Student: The target is thioredoxin from Puccinia: MRYNGLQQAFPSVSLENKPIVIEFWAAWCASCKHIGPTFEGLSDQWSHKLTFVLVDVDDKAFGFEFSRGHGVRAMPTFQIIVDGVKVSELVGADQEKLVRWLLDCFRV

The starting nanobody, numbered sequentially, is: QVQLQESGGGLVQAGGSLRLSCAASGSDGIIKIMGWYRQAPGKQREFVAISYKDDTKYAGSVKGRFTISRDNAKNTVYLQMNSLEPEDTAVYYCNVLYNFDQYWGQGTQVTVSA

Predicted starting complex, target first:
Amino acid sequence: MRYNGLQQAFPSVSLENKPIVIEFWAAWCASCKHIGPTFEGLSDQWSHKLTFVLVDVDDKAFGFEFSRGHGVRAMPTFQIIVDGVKVSELVGADQEKLVRWLLDCFRV
Amino acid sequence: QVQLQESGGGLVQAGGSLRLSCAASGSDGIIKIMGWYRQAPGKQREFVAISYKDDTKYAGSVKGRFTISRDNAKNTVYLQMNSLEPEDTAVYYCNVLYNFDQYWGQGTQVTVSA
């Protein structure tokens, strides 16, 4: 369920579509494993308002091409997608930056 | 809670210009994500432009012709539409993301005659 969520990123528009938060990761990426619990915690807290998705950049069926199309060059990379449009991006595994970045986008 | 009021639509000849405005009321502070979408008859609504902080993004079909801007003091977003073409005919919708919720305006009709 957390994978393969974004095959039609634009412009499949619905008034009920939640913003999407994507983590691009790789299985051998130590920083990705370190930040994983933080991303999962944000998902637990905010999934009623946001859709959280993990994309494996080495996945040949979907993730590899998808991550290239989204301009991903380093892991982990996080992106916020609103109605199919990337509005913000964060690169790196800093837990406090991740939390601030996400909340800063959506909180007043 | 947040209410959006669009204005500035109308009828214009091809090659002309229009400026759309969308004023947001009922928010407690500056709205960070504001944008424009449009829907032509019989088609799905499509992205036009979005503003987030100092960043702007445009649909390929309008890049170079349309400019999104904002006035944070008025919580108002604008869409300057230049070099209008008949294919730009649509209902234009203002969209904001405020405190994790999306809000949509009622839409304003833009009609571009040949």

Tutor: All structures here, and all verdicts on whether binding rises, falls or holds, are computed rather than measured.

Student: What comes of replacing the binder's glycine 29 to lysine and glutamine 102 to arginine?

Tutor: Gly29 grazes the target's Val108, and Gln102 hydrogen-bonds to the backbone of its Asn17. The candidate is a better predicted binder and becomes the parent sequence. Lys29 rests against Val108, while Arg102 forms a salt bridge with the target's Asp83. Either the added packing or the charge pair could help.

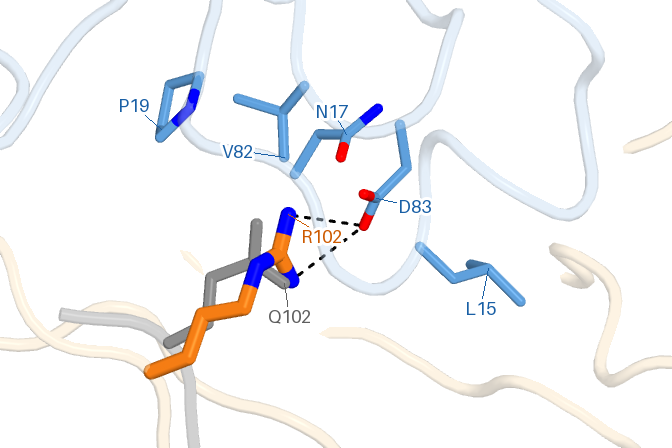
Glutamine 102 to arginine near the target's Asn17 and Asp83, with the old side chain gray, the new one orange and target residues blue. Here and below, any dashes link polar atoms that lie close in one sampled model; only those that persist from model to model count as bonds in the text.

Student: What about lysine 29 to glycine with phenylalanine 100 to isoleucine?

Tutor: Lys29 touches the target's Val108, and Phe100, in CDR3, lies against its Trp46, Lys49, Leu50, Phe106 and Arg107. This gives a poorer predicted binder. Ile100 loses Arg107 and a backbone hydrogen bond to Phe106, and Gly29 hardly reaches Val108, so both smaller residues may cost contact.

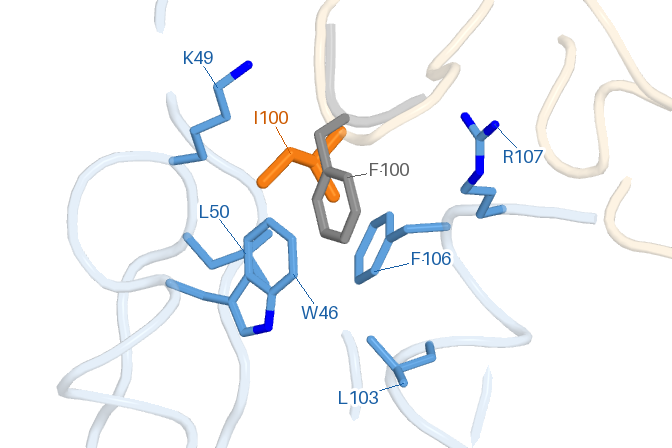
Phenylalanine 100 to isoleucine among the target's Trp46, Leu50, Phe106 and Arg107.

Student: Suppose we change isoleucine 30 to arginine, isoleucine 33 to threonine and tyrosine 98 to phenylalanine.

Tutor: Ile30 brushes the target's Val108, Tyr98 packs against it, and Ile33 meets its Phe106. The result is a poorer predicted binder. Phe98 keeps its contact, but neither Arg30 nor Thr33 holds one. Losing nonpolar packing at 33 is a plausible cause.

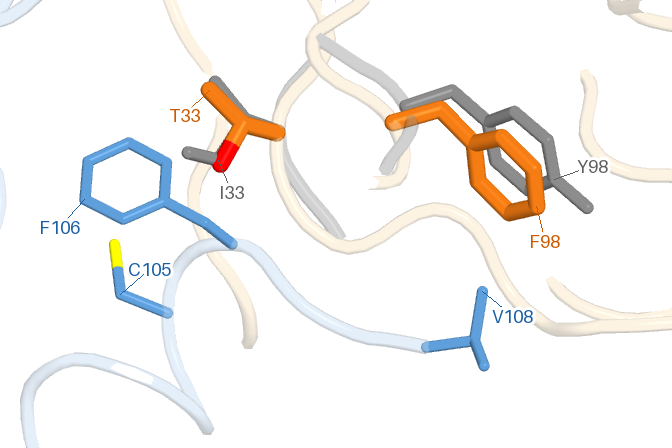
Tyrosine 98 to phenylalanine and isoleucine 33 to threonine beside the target's Cys105, Phe106 and Val108.

Student: And lysine 32 to arginine, tyrosine 52 to glycine and lysine 53 to serine?

Tutor: Lys32 hydrogen-bonds to the backbone of the target's Asp104, Tyr52 covers its Val87 and Cys105, and Lys53 has no lasting partner. Together these make a better predicted binder, our new parent sequence. Arg32 pairs with Asp104 and leans on the target's Arg107 despite their like charges. Ser53 bonds backbone to backbone with Val87, perhaps because removing the tyrosine lets CDR2 approach that strand.

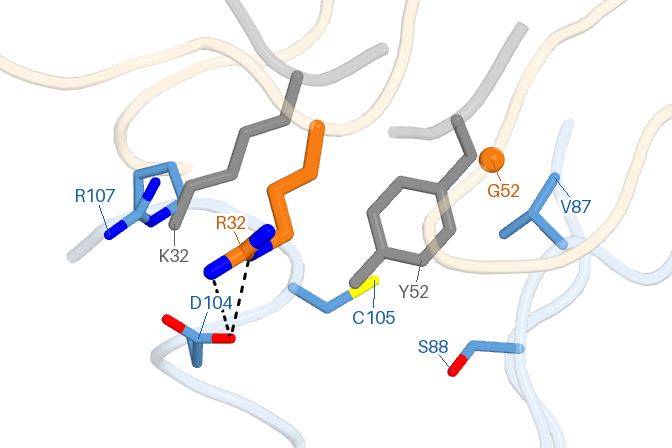
Lysine 32 to arginine and tyrosine 52 to glycine near the target's Val87, Asp104 and Arg107.

Student: How do lysine 57 to tyrosine and phenylalanine 100 to leucine fare?

Tutor: Lys57 touches the target's Val85, and Phe100 now nestles among its Trp46, Lys49, Leu50, Leu103, Phe106 and Val108. The candidate is a poorer predicted binder. Tyr57 gains packing and a hydrogen bond with the target's Lys86, but Leu100 misses Leu103, suggesting a less well filled pocket.

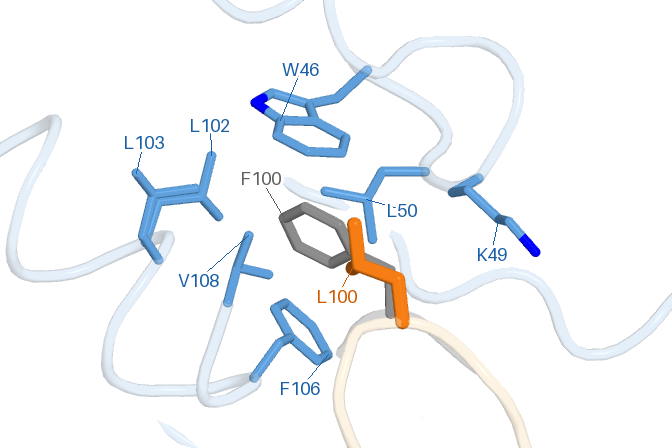
Phenylalanine 100 to leucine among the target's Trp46, Leu50, Leu103 and Phe106.

Student: What of aspartate 54 to glutamate with aspartate 101 to tyrosine?

Tutor: Asp54 skims the target's Val87, while Asp101 makes a salt bridge with its Lys49. A poorer predicted binder results. Glu54 remains marginal, and Tyr101 offers Lys49 only a hydrogen bond, so the lost charge pairing probably matters.

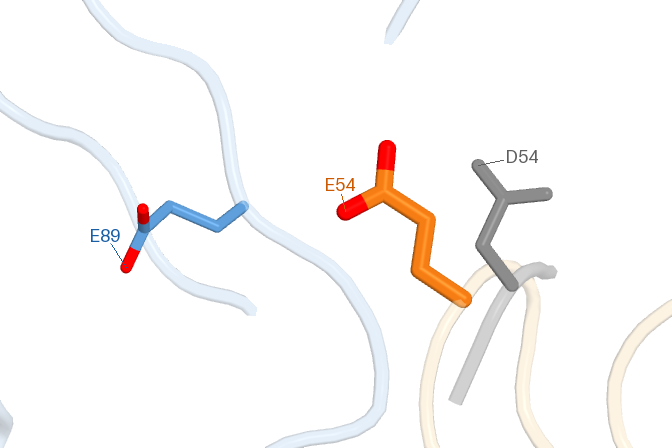
Aspartate 54 to glutamate near the target's Glu89.

Student: Take aspartate 55 to glycine and phenylalanine 100 to asparagine.

Tutor: Asp55 lightly touches the target's Lys86 and Val87, and Phe100 occupies the pocket. This is a far poorer predicted binder, with no reliable placement on the target. A small polar amide likely suits those greasy walls badly, though glycine could also loosen CDR2.

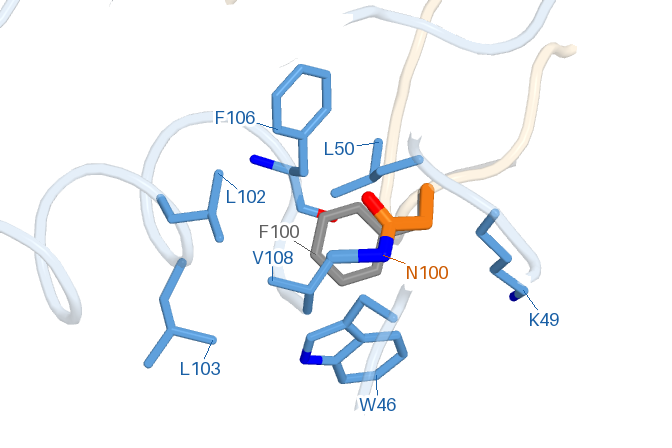
Phenylalanine 100 to asparagine by the target's Trp46, Leu50 and Phe106.

Student: What happens with aspartate 55 to glutamate and threonine 56 to aspartate?

Tutor: Asp55 has only those glancing contacts, and Thr56 has no regular partner. The candidate is a comparable predicted binder, and the parent sequence stays. Glu55 just reaches the target's Lys86 and Asp56 stays unengaged, consistent with positions on the fringe.

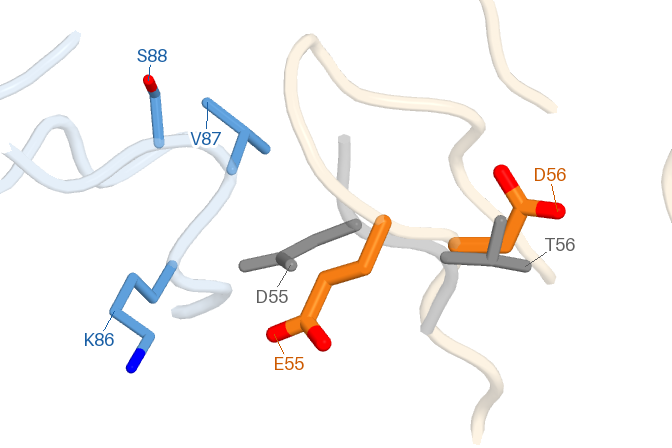
Aspartate 55 to glutamate and threonine 56 to aspartate near the target's Lys86 and Val87.

Student: How about lysine 29 to glycine, arginine 32 to lysine and phenylalanine 100 to methionine?

Tutor: Lys29 and Arg32 both lean on the target's Arg107, Arg32 pairs with its Asp104, and Phe100 fills the pocket. They yield a poorer predicted binder. Lys32 keeps the salt bridge, but Gly29 nearly loses Arg107 and Met100 misses the target's Leu103. Either loss might contribute.

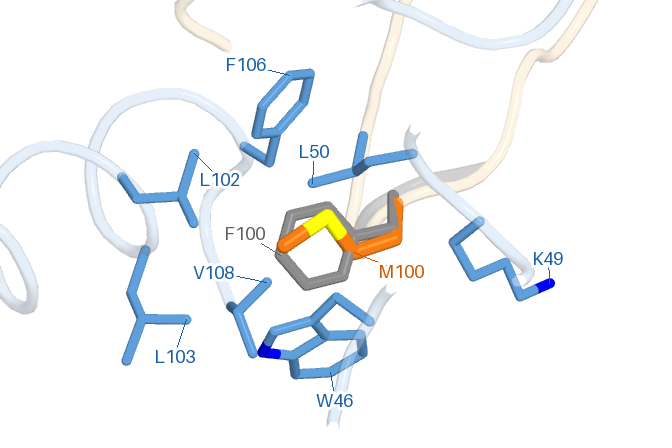
Phenylalanine 100 to methionine among the target's Trp46, Leu103 and Phe106.

Student: And isoleucine 30 to leucine, aspartate 55 to valine and tyrosine 98 to arginine?

Tutor: Ile30's backbone bonds to the target's Arg107, Tyr98 packs against that residue, and Asp55 sits at the fringe. This too is a poorer predicted binder. Leu30 keeps its bond, Val55 stays peripheral, and Arg98 adds a hydrogen bond to Arg107's backbone. However, the binder's Ser53 loses its bond to the target's Val87. That loss, or more positive charge beside Arg107, may be responsible.

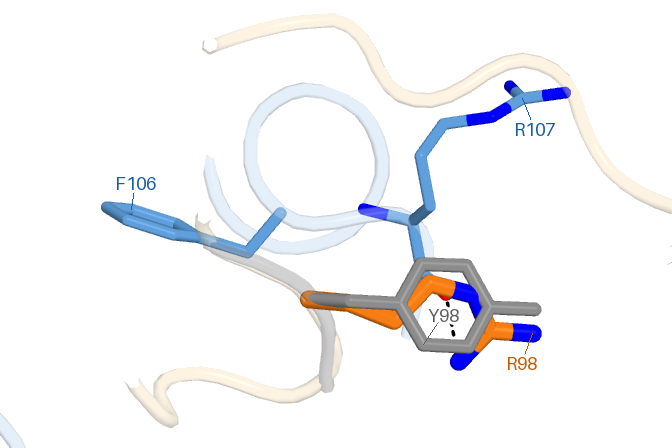
Tyrosine 98 to arginine beside the target's Phe106 and Arg107.

Student: Consider isoleucine 33 to valine, phenylalanine 100 to lysine and arginine 102 to serine.

Tutor: Ile33 touches the target's Val87, Cys105 and Phe106, Phe100 sits in the pocket, and Arg102 pairs with the target's Asp83. The candidate is a much poorer predicted binder, and its docking is uncertain. Putting a charge in a hydrophobic pocket while removing a salt bridge is probably costly.

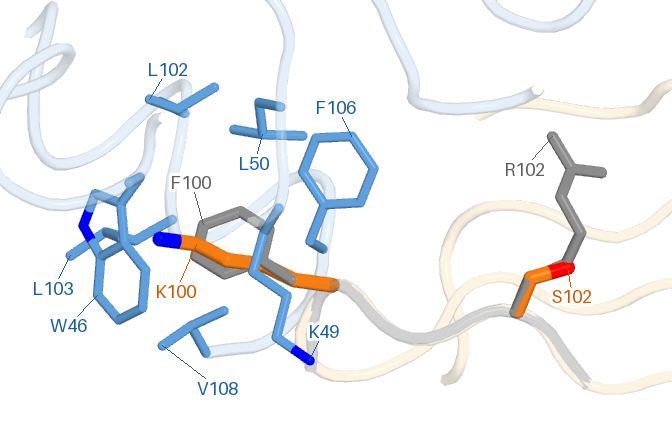
Phenylalanine 100 to lysine and arginine 102 to serine, laid onto the parent sequence's pose, with the target's Trp46, Leu50 and Phe106.

Student: What about lysine 57 to methionine, phenylalanine 100 to tyrosine and aspartate 101 to tryptophan?

Tutor: Lys57 meets the target's Val85, Phe100 its pocket, and Asp101 its Lys49. Here we get a far poorer predicted binder, without a trustworthy pose. Tyrosine's hydroxyl may fit the pocket badly, but bulky tryptophan also removes a charge pair, so the cause is unresolved.

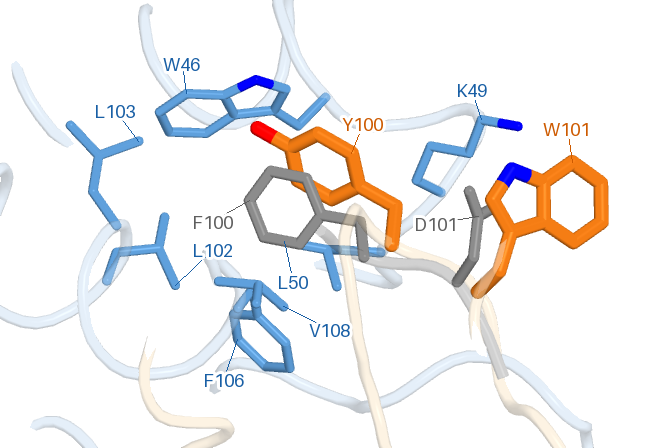
Phenylalanine 100 to tyrosine and aspartate 101 to tryptophan near the target's Trp46, Lys49 and Phe106.

Student: And just lysine 29 to glycine with arginine 32 to lysine?

Tutor: Both old residues contact the target's Arg107, and Arg32 also pairs with its Asp104. The pair makes a poorer predicted binder. Lys32 retains both partners, whereas Gly29 scarcely meets Arg107, hinting that packing at 29 matters. The earlier methionine at 100 is therefore not needed to explain that candidate's decline.

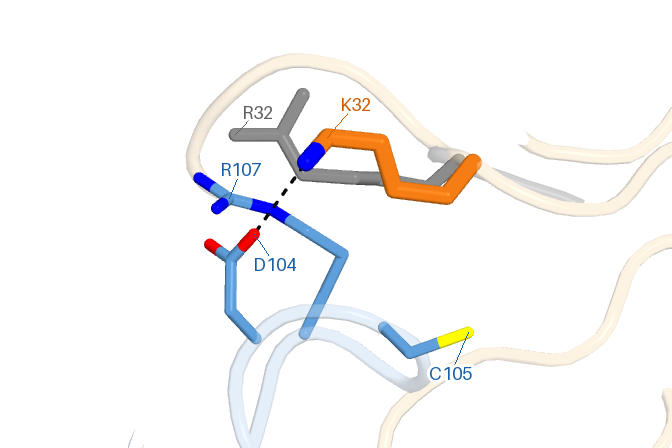
Arginine 32 to lysine beside the target's Asp104, Cys105 and Arg107.

Student: What follows from isoleucine 30 to threonine, isoleucine 33 to valine and phenylalanine 100 to valine?

Tutor: Ile30 bonds to the target's Arg107, Ile33 spans its Val87, Cys105 and Phe106, and Phe100 fills the pocket. It is a much poorer predicted binder. Thr30 preserves the backbone bond, but Val33 keeps only Val87, and Val100 loses the target's Leu103 and Val108. Both valines seem too short.

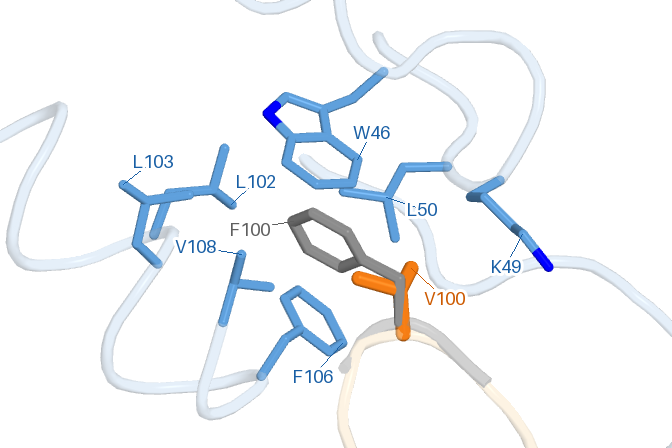
Phenylalanine 100 to valine among the target's Trp46, Leu103, Phe106 and Val108.

Student: How do leucine 97 to tyrosine and asparagine 99 to methionine do?

Tutor: Leu97 contacts the target's Pro19, Val82 and Phe106, and Asn99 bonds backbone to backbone with Phe106. This candidate is a better predicted binder and takes over as the parent sequence. Tyr97 keeps the same neighbors, while Met99 retains the bond and adds packing on the target's Val108. Greater nonpolar coverage from either could explain the gain.

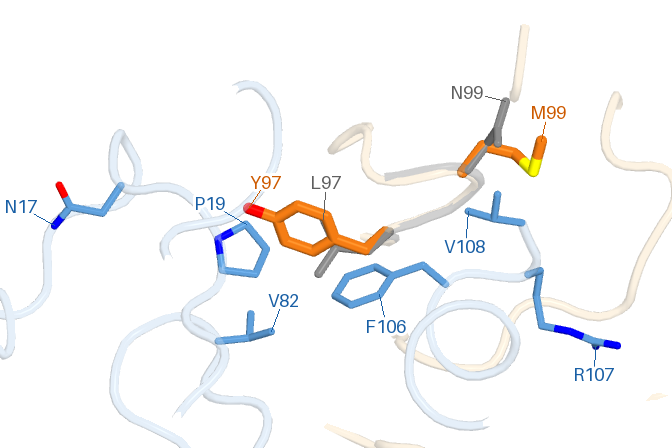
Leucine 97 to tyrosine and asparagine 99 to methionine near the target's Pro19, Val82, Phe106 and Val108.

Student: What about lysine 29 to phenylalanine, tyrosine 97 to leucine and phenylalanine 100 to leucine?

Tutor: Lys29 rests on the target's Arg107, Tyr97 on its Pro19, Val82 and Phe106, and Phe100 in the pocket. The outcome is a far poorer predicted binder. Phe29 keeps Arg107, but Leu97 loses Phe106, Leu100 loses the target's Leu103, and a salt bridge between the binder's Asp55 and the target's Lys86 disappears. Shrinking both rings plausibly loosens the fit.

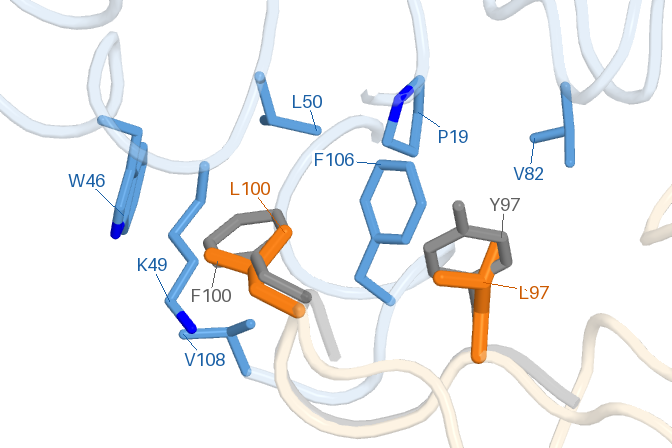
Phenylalanine 100 to leucine and tyrosine 97 to leucine near the target's Pro19, Trp46 and Phe106.

Student: Which design is best overall?

Tutor: The one that gains Tyr97 and Met99 while carrying forward Lys29, Arg32, Gly52, Ser53 and Arg102. It is a far better predicted binder than the start, with a confidently modelled interface: QVQLQESGGGLVQAGGSLRLSCAASGSDKIIRIMGWYRQAPGKQREFVAISGSDDTKYAGSVKGRFTISRDNAKNTVYLQMNSLEPEDTAVYYCNVYYMFDRYWGQGTQVTVSA

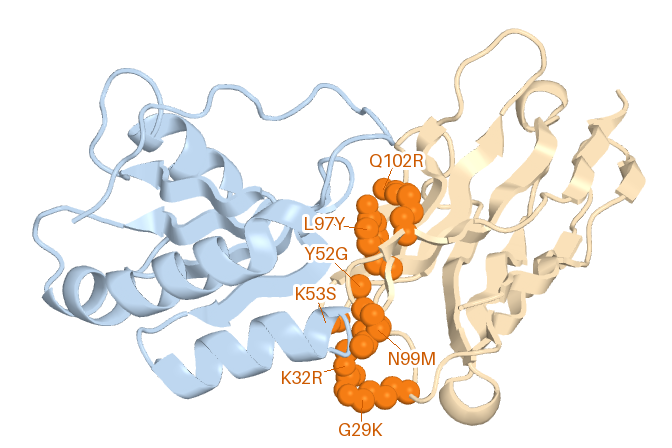
The final complex, with the target pale blue, the binder pale orange and side chains that differ from the start as orange spheres.

Student: So what does this target want?

Tutor: The predictions favor hydrophobic coverage around the target's Phe106: phenylalanine at binder position 100 in the pocket with Trp46, Leu50 and Leu103, isoleucine at 33, and tyrosine at 97 together with methionine at 99. Around that core they favor charge pairs, joining the binder's Arg32, Asp101 and Arg102 to the target's Asp104, Lys49 and Asp83 respectively. Lysine at 29 beside the target's Arg107 and small residues at 52 and 53 beside its Val87 strand also appear helpful.

They argue against smaller or more polar residues at 33 and 100, and against giving up those charge pairs. Since every replacement comes with others, these are preferences inferred from combinations.